The site on this GyrI-like domain-containing protein from a Chloroflexota bacterium poses a mixed chemical problem: a binder has to cover aromatic and aliphatic side chains while accommodating nearby loops rich in prolines and acidic residues. All structures and outcomes here are computed, and none has been measured.

The target's sequence is: MSLIRWMPVTRAAVIHAVTTHAELVGAFAQIYPAVWDALQEQGPPQLGEVIAVYHSISDDELVLSAGMEVEEDFEPLEPLALLELGGCEAGVIDHFGPYLFDDFRRTQATLEAELTGLGRTPTGMVIERYLTMPDAEPDQSKWHTEIWLPLA

The starting minibinder, 66 residues long, is: QELDGYIIYLAAMMKRIYEDDDDPDEIKTVRIVMDDGEVYTFEVYPGETFSEIFERFIEAMEEIMQ

The two are predicted to dock like this:
Amino acid sequence: MSLIRWMPVTRAAVIHAVTTHAELVGAFAQIYPAVWDALQEQGPPQLGEVIAVYHSISDDELVLSAGMEVEEDFEPLEPLALLELGGCEAGVIDHFGPYLFDDFRRTQATLEAELTGLGRTPTGMVIERYLTMPDAEPDQSKWHTEIWLPLA
Amino acid sequence: QELDGYIIYLAAMMKRIYEDDDDPDEIKTVRIVMDDGEVYTFEVYPGETFSEIFERFIEAMEEIMQ
Repeated sequence: MSLIRWMPVTRAAVIHAVTTHAELVGAFAQIYPAVWDALQEQGPPQLGEVIAVYHSISDDELVLSAGMEVEEDFEPLEPLALLELGGCEAGVIDHFGPYLFDDFRRTQATLEAELTGLGRTPTGMVIERYLTMPDAEPDQSKWHTEIWLPLA
Repeated sequence: QELDGYIIYLAAMMKRIYEDDDDPDEIKTVRIVMDDGEVYTFEVYPGETFSEIFERFIEAMEEIMQ
């Protein structure tokens, strides 16, 4: 049971959005290709993992950023924004399963319960890192995401 | 079978393809393996934007999933 690790400073090139639960899939379908197209035009830089960051999750609204981790020296230009993450302690849990909002929230809840048991409180930011698979993987139970919850 | 899981999957697979790309003029092939085991071969042409690729992908998946 690995719960708390130092999250290294991580830079990402992202597009920010405010959306709803019903429109989330459509938002990702617009954001990721736009990020990819912009990265191709601007370099491309050396890339890390595909990510999504929820700054706020509420019943009515999702405030998020989605994009790619990028190398330290890359400075994105519009429409990309720079997002700096980590440089802090964070709760971390591995998610094995489909890339679905509700499934991710169930995994997050497991981590939150354990962090509460350790007397630690997340800031409210949720970072999902969708790990690159070596081959096409049809079995969604093997799809791997790291979920990081920065700690106060 | 939900389309949103495949949107993030495609984004991750495109990263994999670009890391291994050694010929930008080549037609690339992406294998999309569905939950039921069916395999769809998806061609990516030189000069296509990612917006065009994802749009074609979404249309294909919607047609398959009807």

The binder's first helix makes most of the contacts, lying against target F28, Y32, W36, Y99 and W143. Its second helix meets target P33 and D37, and its first strand reaches target P138. Each candidate is made from the baseline, meaning the best design so far, and compared with it.

With F50→A, in the binder's second helix, the modelled interaction gets stronger. The phenylalanine lies against target P33, W36, D37 and Q40. Alanine still touches P33 and W36 and keeps the backbone hydrogen bond to D37, so the ring may be more bulk than this spot comfortably takes. This becomes the baseline.

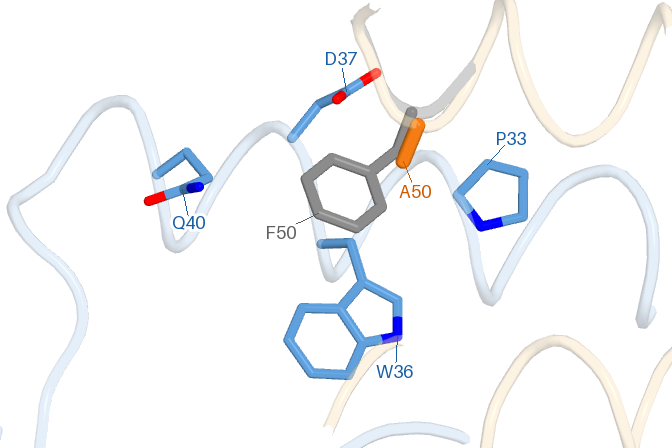
Binder F50→A beside target P33, W36, D37 and Q40, with the old side chain gray, the new one orange and target residues blue. Each close-up shows one of several predicted models, with close polar atoms joined by dashes; some don't hold up in repeat predictions, and the text doesn't count them.

Pairing Y9→L with T49→Y weakens the modelled interaction. On the first helix, binder Y9 contacts target Y99, E137 and W143 and hydrogen-bonds to the E137 backbone, whereas leucine reaches only W143. The new loop tyrosine settles against target D37. Lost ring packing is a plausible cause, though the edits are not separated.

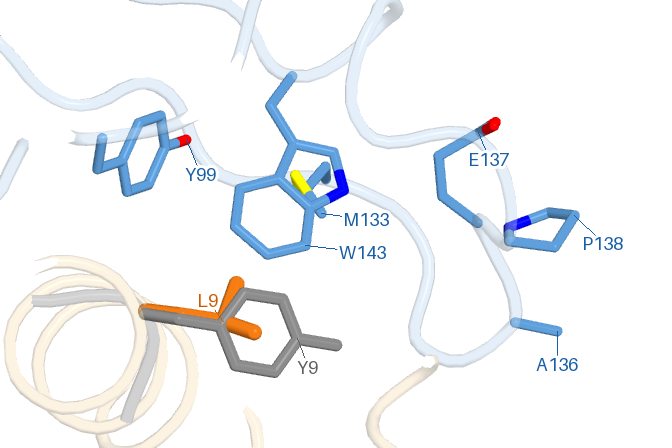
Binder Y9→L among target Y99, E137, W143 and their neighbours.

The candidate carrying E19→G and F54→D has a much weaker modelled interaction. Binder E19 only grazes target L47, while F54, on the second helix, covers target Y32 and P33. The edited binder cannot be placed reliably. Glycine may loosen the first helix, and aspartate would put a charge against ring surfaces.

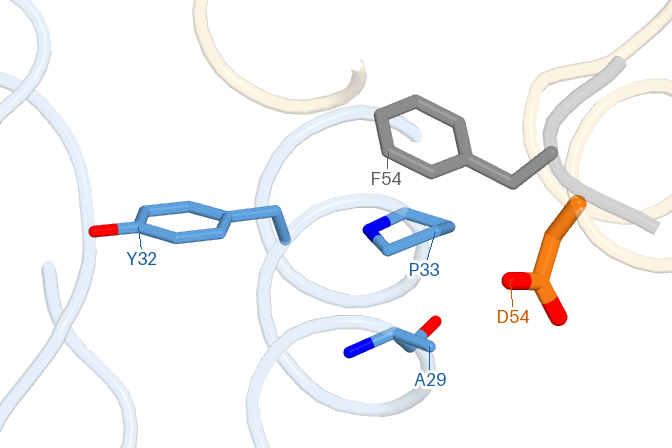
Binder F54→D near target A29, Y32 and P33.

I8→W alone makes the modelled interaction far weaker. The isoleucine projects from the first helix into an aromatic cluster of target F28, Y99 and Y130. With tryptophan no dependable bound arrangement emerges, which suggests that the indole is too large for the space.

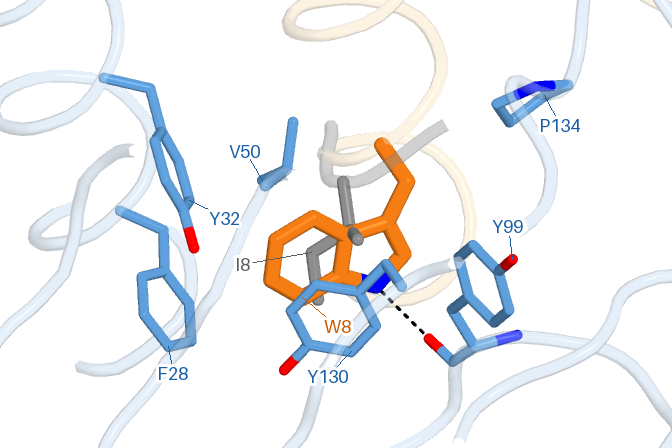
Binder I8→W amid target residues including F28, Y99 and Y130.

With I8→F, the modelled interaction is much weaker than the baseline's. Phenylalanine keeps the isoleucine's contacts with target F28, Y99 and Y130 and adds Y32. Binder Y9 and A12 now touch target P134, but Y9 loses its packing against target Y99 and E137 and its hydrogen bond to the E137 backbone. The ring seems to fit only by shifting its neighbours on the helix.

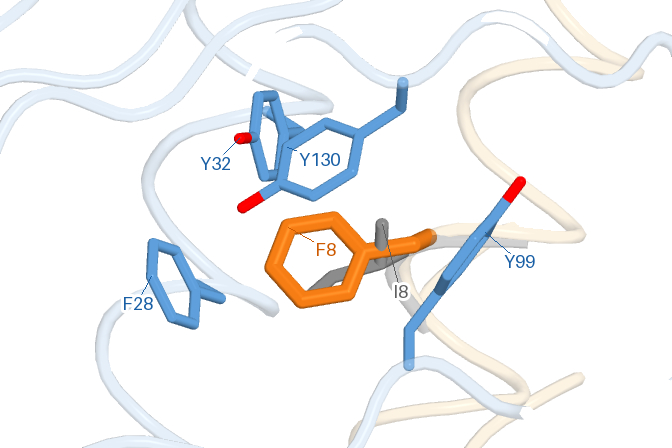
Binder I8→F beside target F28, Y32, Y99 and Y130.

When G5→Y comes with F54→K, the modelled interaction weakens sharply. Binder G5, in the first helix, is close enough to target Y99 for a hydrogen bond between backbones, and F54 rests on target Y32 and P33. The new complex is too uncertain to read, but crowding by tyrosine or loss of the F54 ring could be responsible.

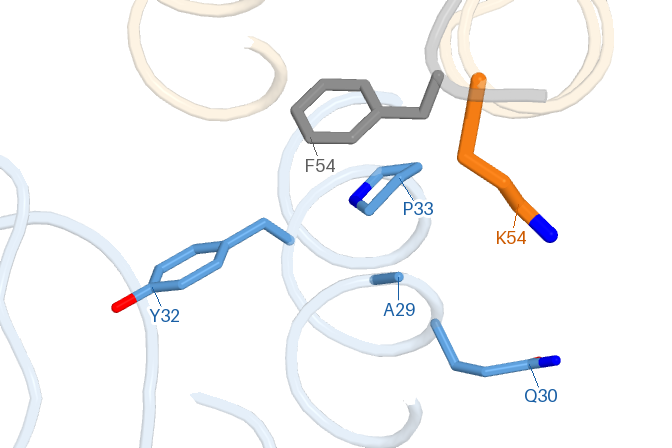
Binder F54→K alongside target A29, Q30, Y32 and P33.

Y9→L together with R16→L gives a weaker modelled interaction. Binder L9 again touches only target W143. Farther along the helix, R16 hydrogen-bonds to the backbone of target P134 and leans on D135, and leucine replaces this with nonpolar contact to P134. The shared edit in two weaker candidates casts suspicion on L9 without isolating it.

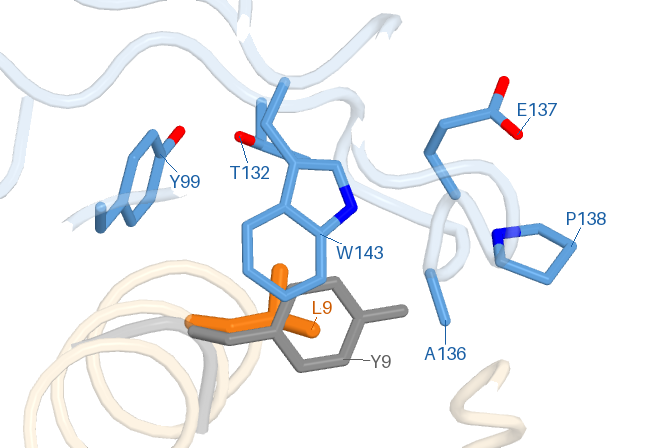
Binder Y9→L with target Y99, T132, E137 and W143 among its surroundings.

Combining G5→F and Y18→L leaves the modelled interaction weaker. Binder F5 touches target P98, Y99, L100, Q140 and W143 but lacks glycine's backbone hydrogen bond. At the helix's other end, L18 keeps the tyrosine's contact with target W36 and loses Q40. The added packing apparently does not repay the cost of one or both edits.

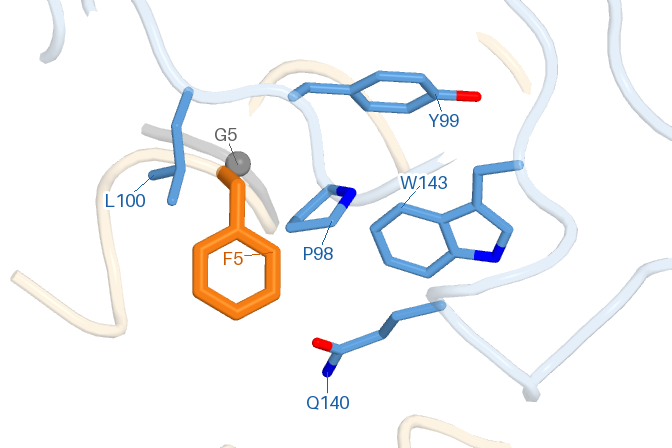
Binder G5→F against target P98, Y99, L100, Q140 and W143.

After Y9→F, the modelled interaction is essentially unchanged. Phenylalanine gives up the contact and hydrogen bond with target E137 but stays against Y99 and W143. The ring therefore seems to matter more than the hydroxyl. The baseline keeps its tyrosine.

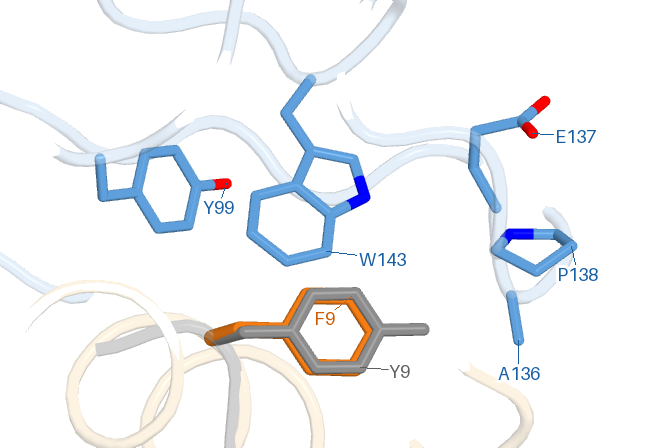
Binder Y9→F next to target Y99, A136, E137, P138 and W143.

M14→R and K15→S, adjacent on the first helix, greatly weaken the modelled interaction. Binder M14 lies on target W36. Binder K15 runs along target W36, G48 and M68, hydrogen-bonding to the G48 backbone and forming a salt bridge with E49. No trustworthy placement results, but serine presumably lacks the reach and charge for that role, and arginine may suit W36 less well than methionine.

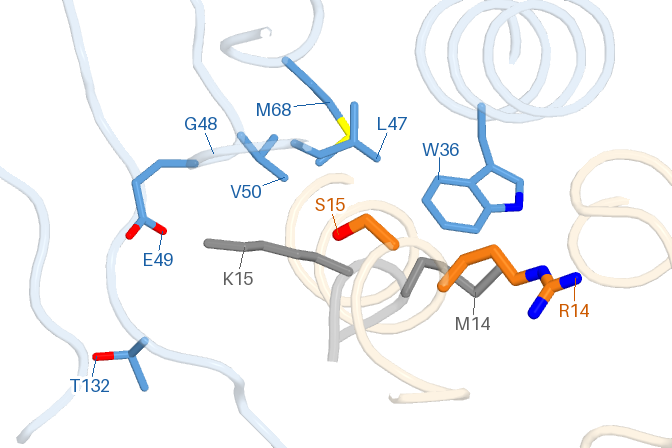
Binder K15→S and M14→R near target W36, G48, E49 and M68.

M13→E plus I32→L strengthens the modelled interaction. On the first helix, the methionine's packing against target A136 dwindles to a glancing contact, and binder residue 32, in the first strand, only brushes target P138 either way. Binder R16 and I58 gain contacts with target A136 and A29, respectively, while binder G5 and Y6 lose hydrogen bonds. These shifts do not clearly explain the result. Both edits enter the baseline.

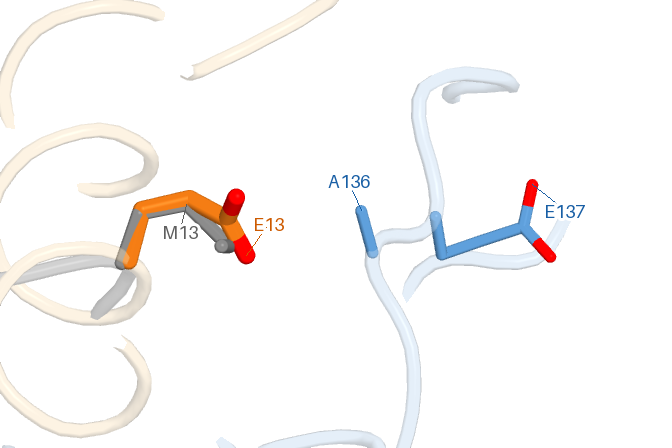
Binder M13→E beside target A136 and E137.

With the strand edits L32→Y and V33→Q, the modelled interaction grows stronger. Binder Y32 still hardly meets target P138. Binder Q33 keeps valine's packing and backbone hydrogen bond with P138 but drops its contacts with target D139 and Q140. Elsewhere, binder Y6 gains a hydrogen bond to target Q140 and packing on W143, and binder K15 gains a hydrogen bond to target T132. The benefit may thus be indirect, and neither edit can be credited alone. Both are carried forward.

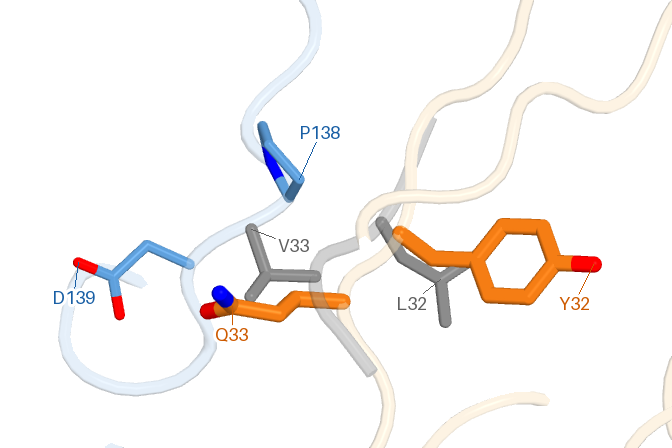
Binder V33→Q and L32→Y by target P138 and D139.

Y9→I produces a far weaker modelled interaction. Isoleucine still touches target Y99 and W143 and adds P134, but the hydrogen bond to E137 goes, and binder K15 and R16 lose contact with target T132. Since phenylalanine does without the E137 bond on an earlier baseline, the likelier problem is a branched side chain replacing a flat ring.

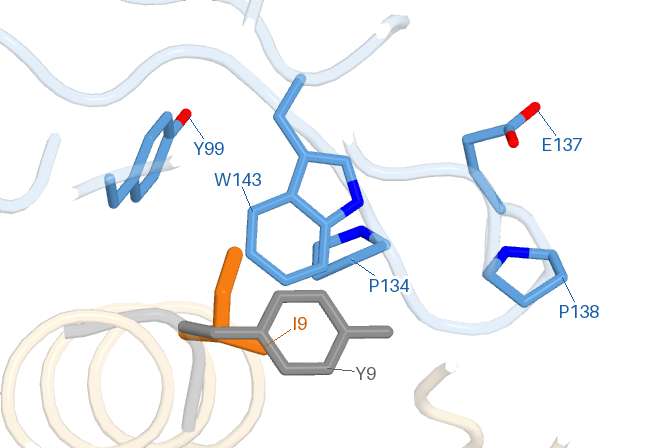
Binder Y9→I among target Y99, P134, E137, P138 and W143.

D4→L with M14→L leaves the modelled interaction about where it was. Near the start of the first helix, binder D4 touches target V25, and leucine extends this to L24 and F28. Binder L14 retains methionine's contact with target W36. The edits may each be neutral or may offset one another, and neither is kept.

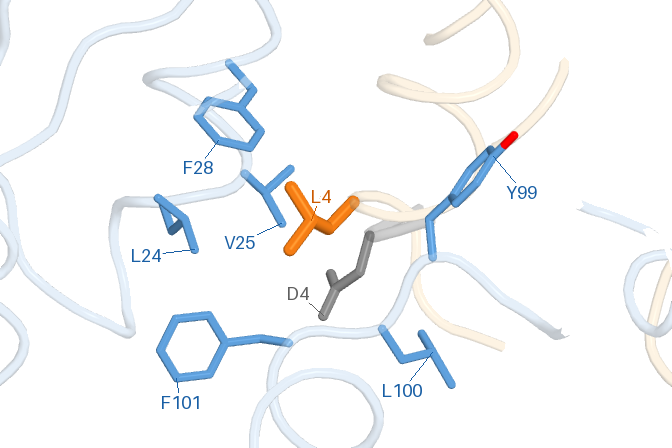
Binder D4→L facing target L24, V25, F28 and nearby residues.

When D4→L is instead joined by M14→G, the modelled interaction gets weaker. Binder L4 makes the same contacts as in the previous candidate, but G14 scarcely reaches target W36, and binder K15 loses its salt bridge to target E49 and hydrogen bond to T132. The two candidates differ only at position 14, which points to glycine, probably through lost packing or a less stable helix.

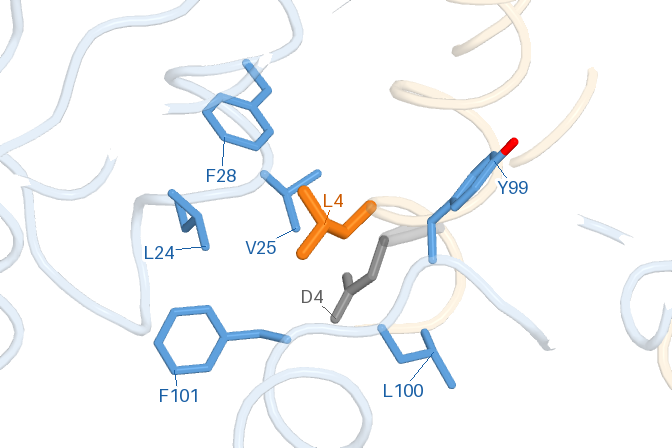
Binder D4→L with target L24, V25, F28, Y99, L100 and F101.

A50→W weakens the modelled interaction. Like alanine, tryptophan touches target P33 and W36 and keeps the backbone hydrogen bond to D37, but binder M14 loses its contact with W36. Together with the starting phenylalanine, this suggests that a large ring here gets in the way.

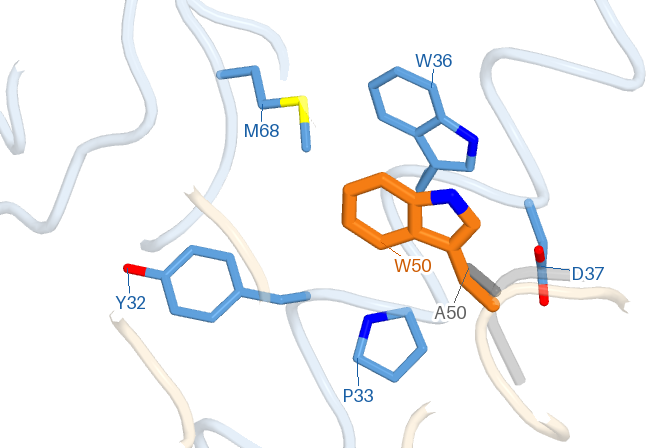
Binder A50→W near target Y32, P33, W36, D37 and M68.

On the present baseline, I8→F gives a weaker modelled interaction. Phenylalanine again adds target Y32 to the isoleucine's partners, target F28, Y99 and Y130. This time binder Y9 keeps its contacts, which may be why the penalty is smaller, although the contacts do not explain the loss that remains.

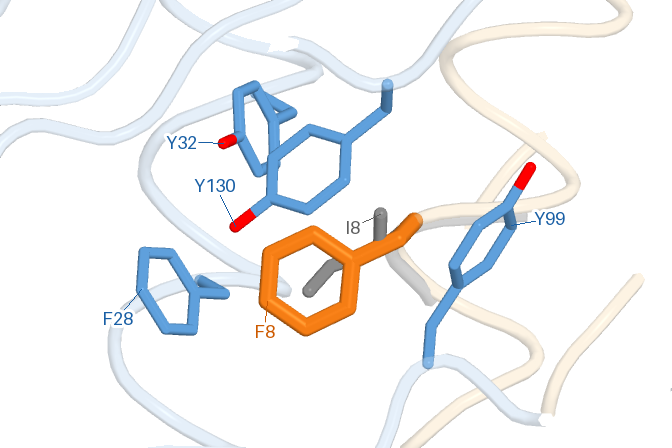
Binder I8→F among target F28, Y32, Y99 and Y130.

The best design overall carries F50→A, M13→E, I32→Y and V33→Q, and its modelled interaction is far stronger than that of the start, with a confidently predicted interface. Its sequence is: QELDGYIIYLAAEMKRIYEDDDDPDEIKTVRYQMDDGEVYTFEVYPGETASEIFERFIEAMEEIMQ

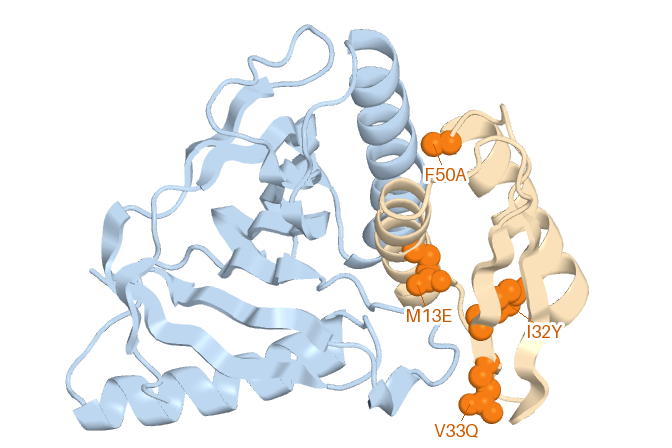
The whole final complex, with the target pale blue, the binder pale orange and side chains that differ from the start as orange spheres.

The predictions favor a first helix that fits the target's aromatic surface closely. Binder position 8 does best with isoleucine against target F28, Y99 and Y130, and position 9 with a flat ring, tyrosine or phenylalanine, against target Y99 and W143. Position 14 suits methionine or leucine over target W36. On the second helix, small alanine is preferred at position 50. Paired edits also support, less directly, binder K15 reaching target G48 and E49, binder F54 covering target Y32 and P33, and binder E13, Y32 and Q33 near the target loop that holds A136 and P138. The things to avoid in the binder are large rings at 8 and 50, aliphatic replacements at 9, glycine at 14 and, more tentatively, bulk at 5 or charge at 54. A side chain that touches more of this target does not necessarily give a stronger predicted interaction.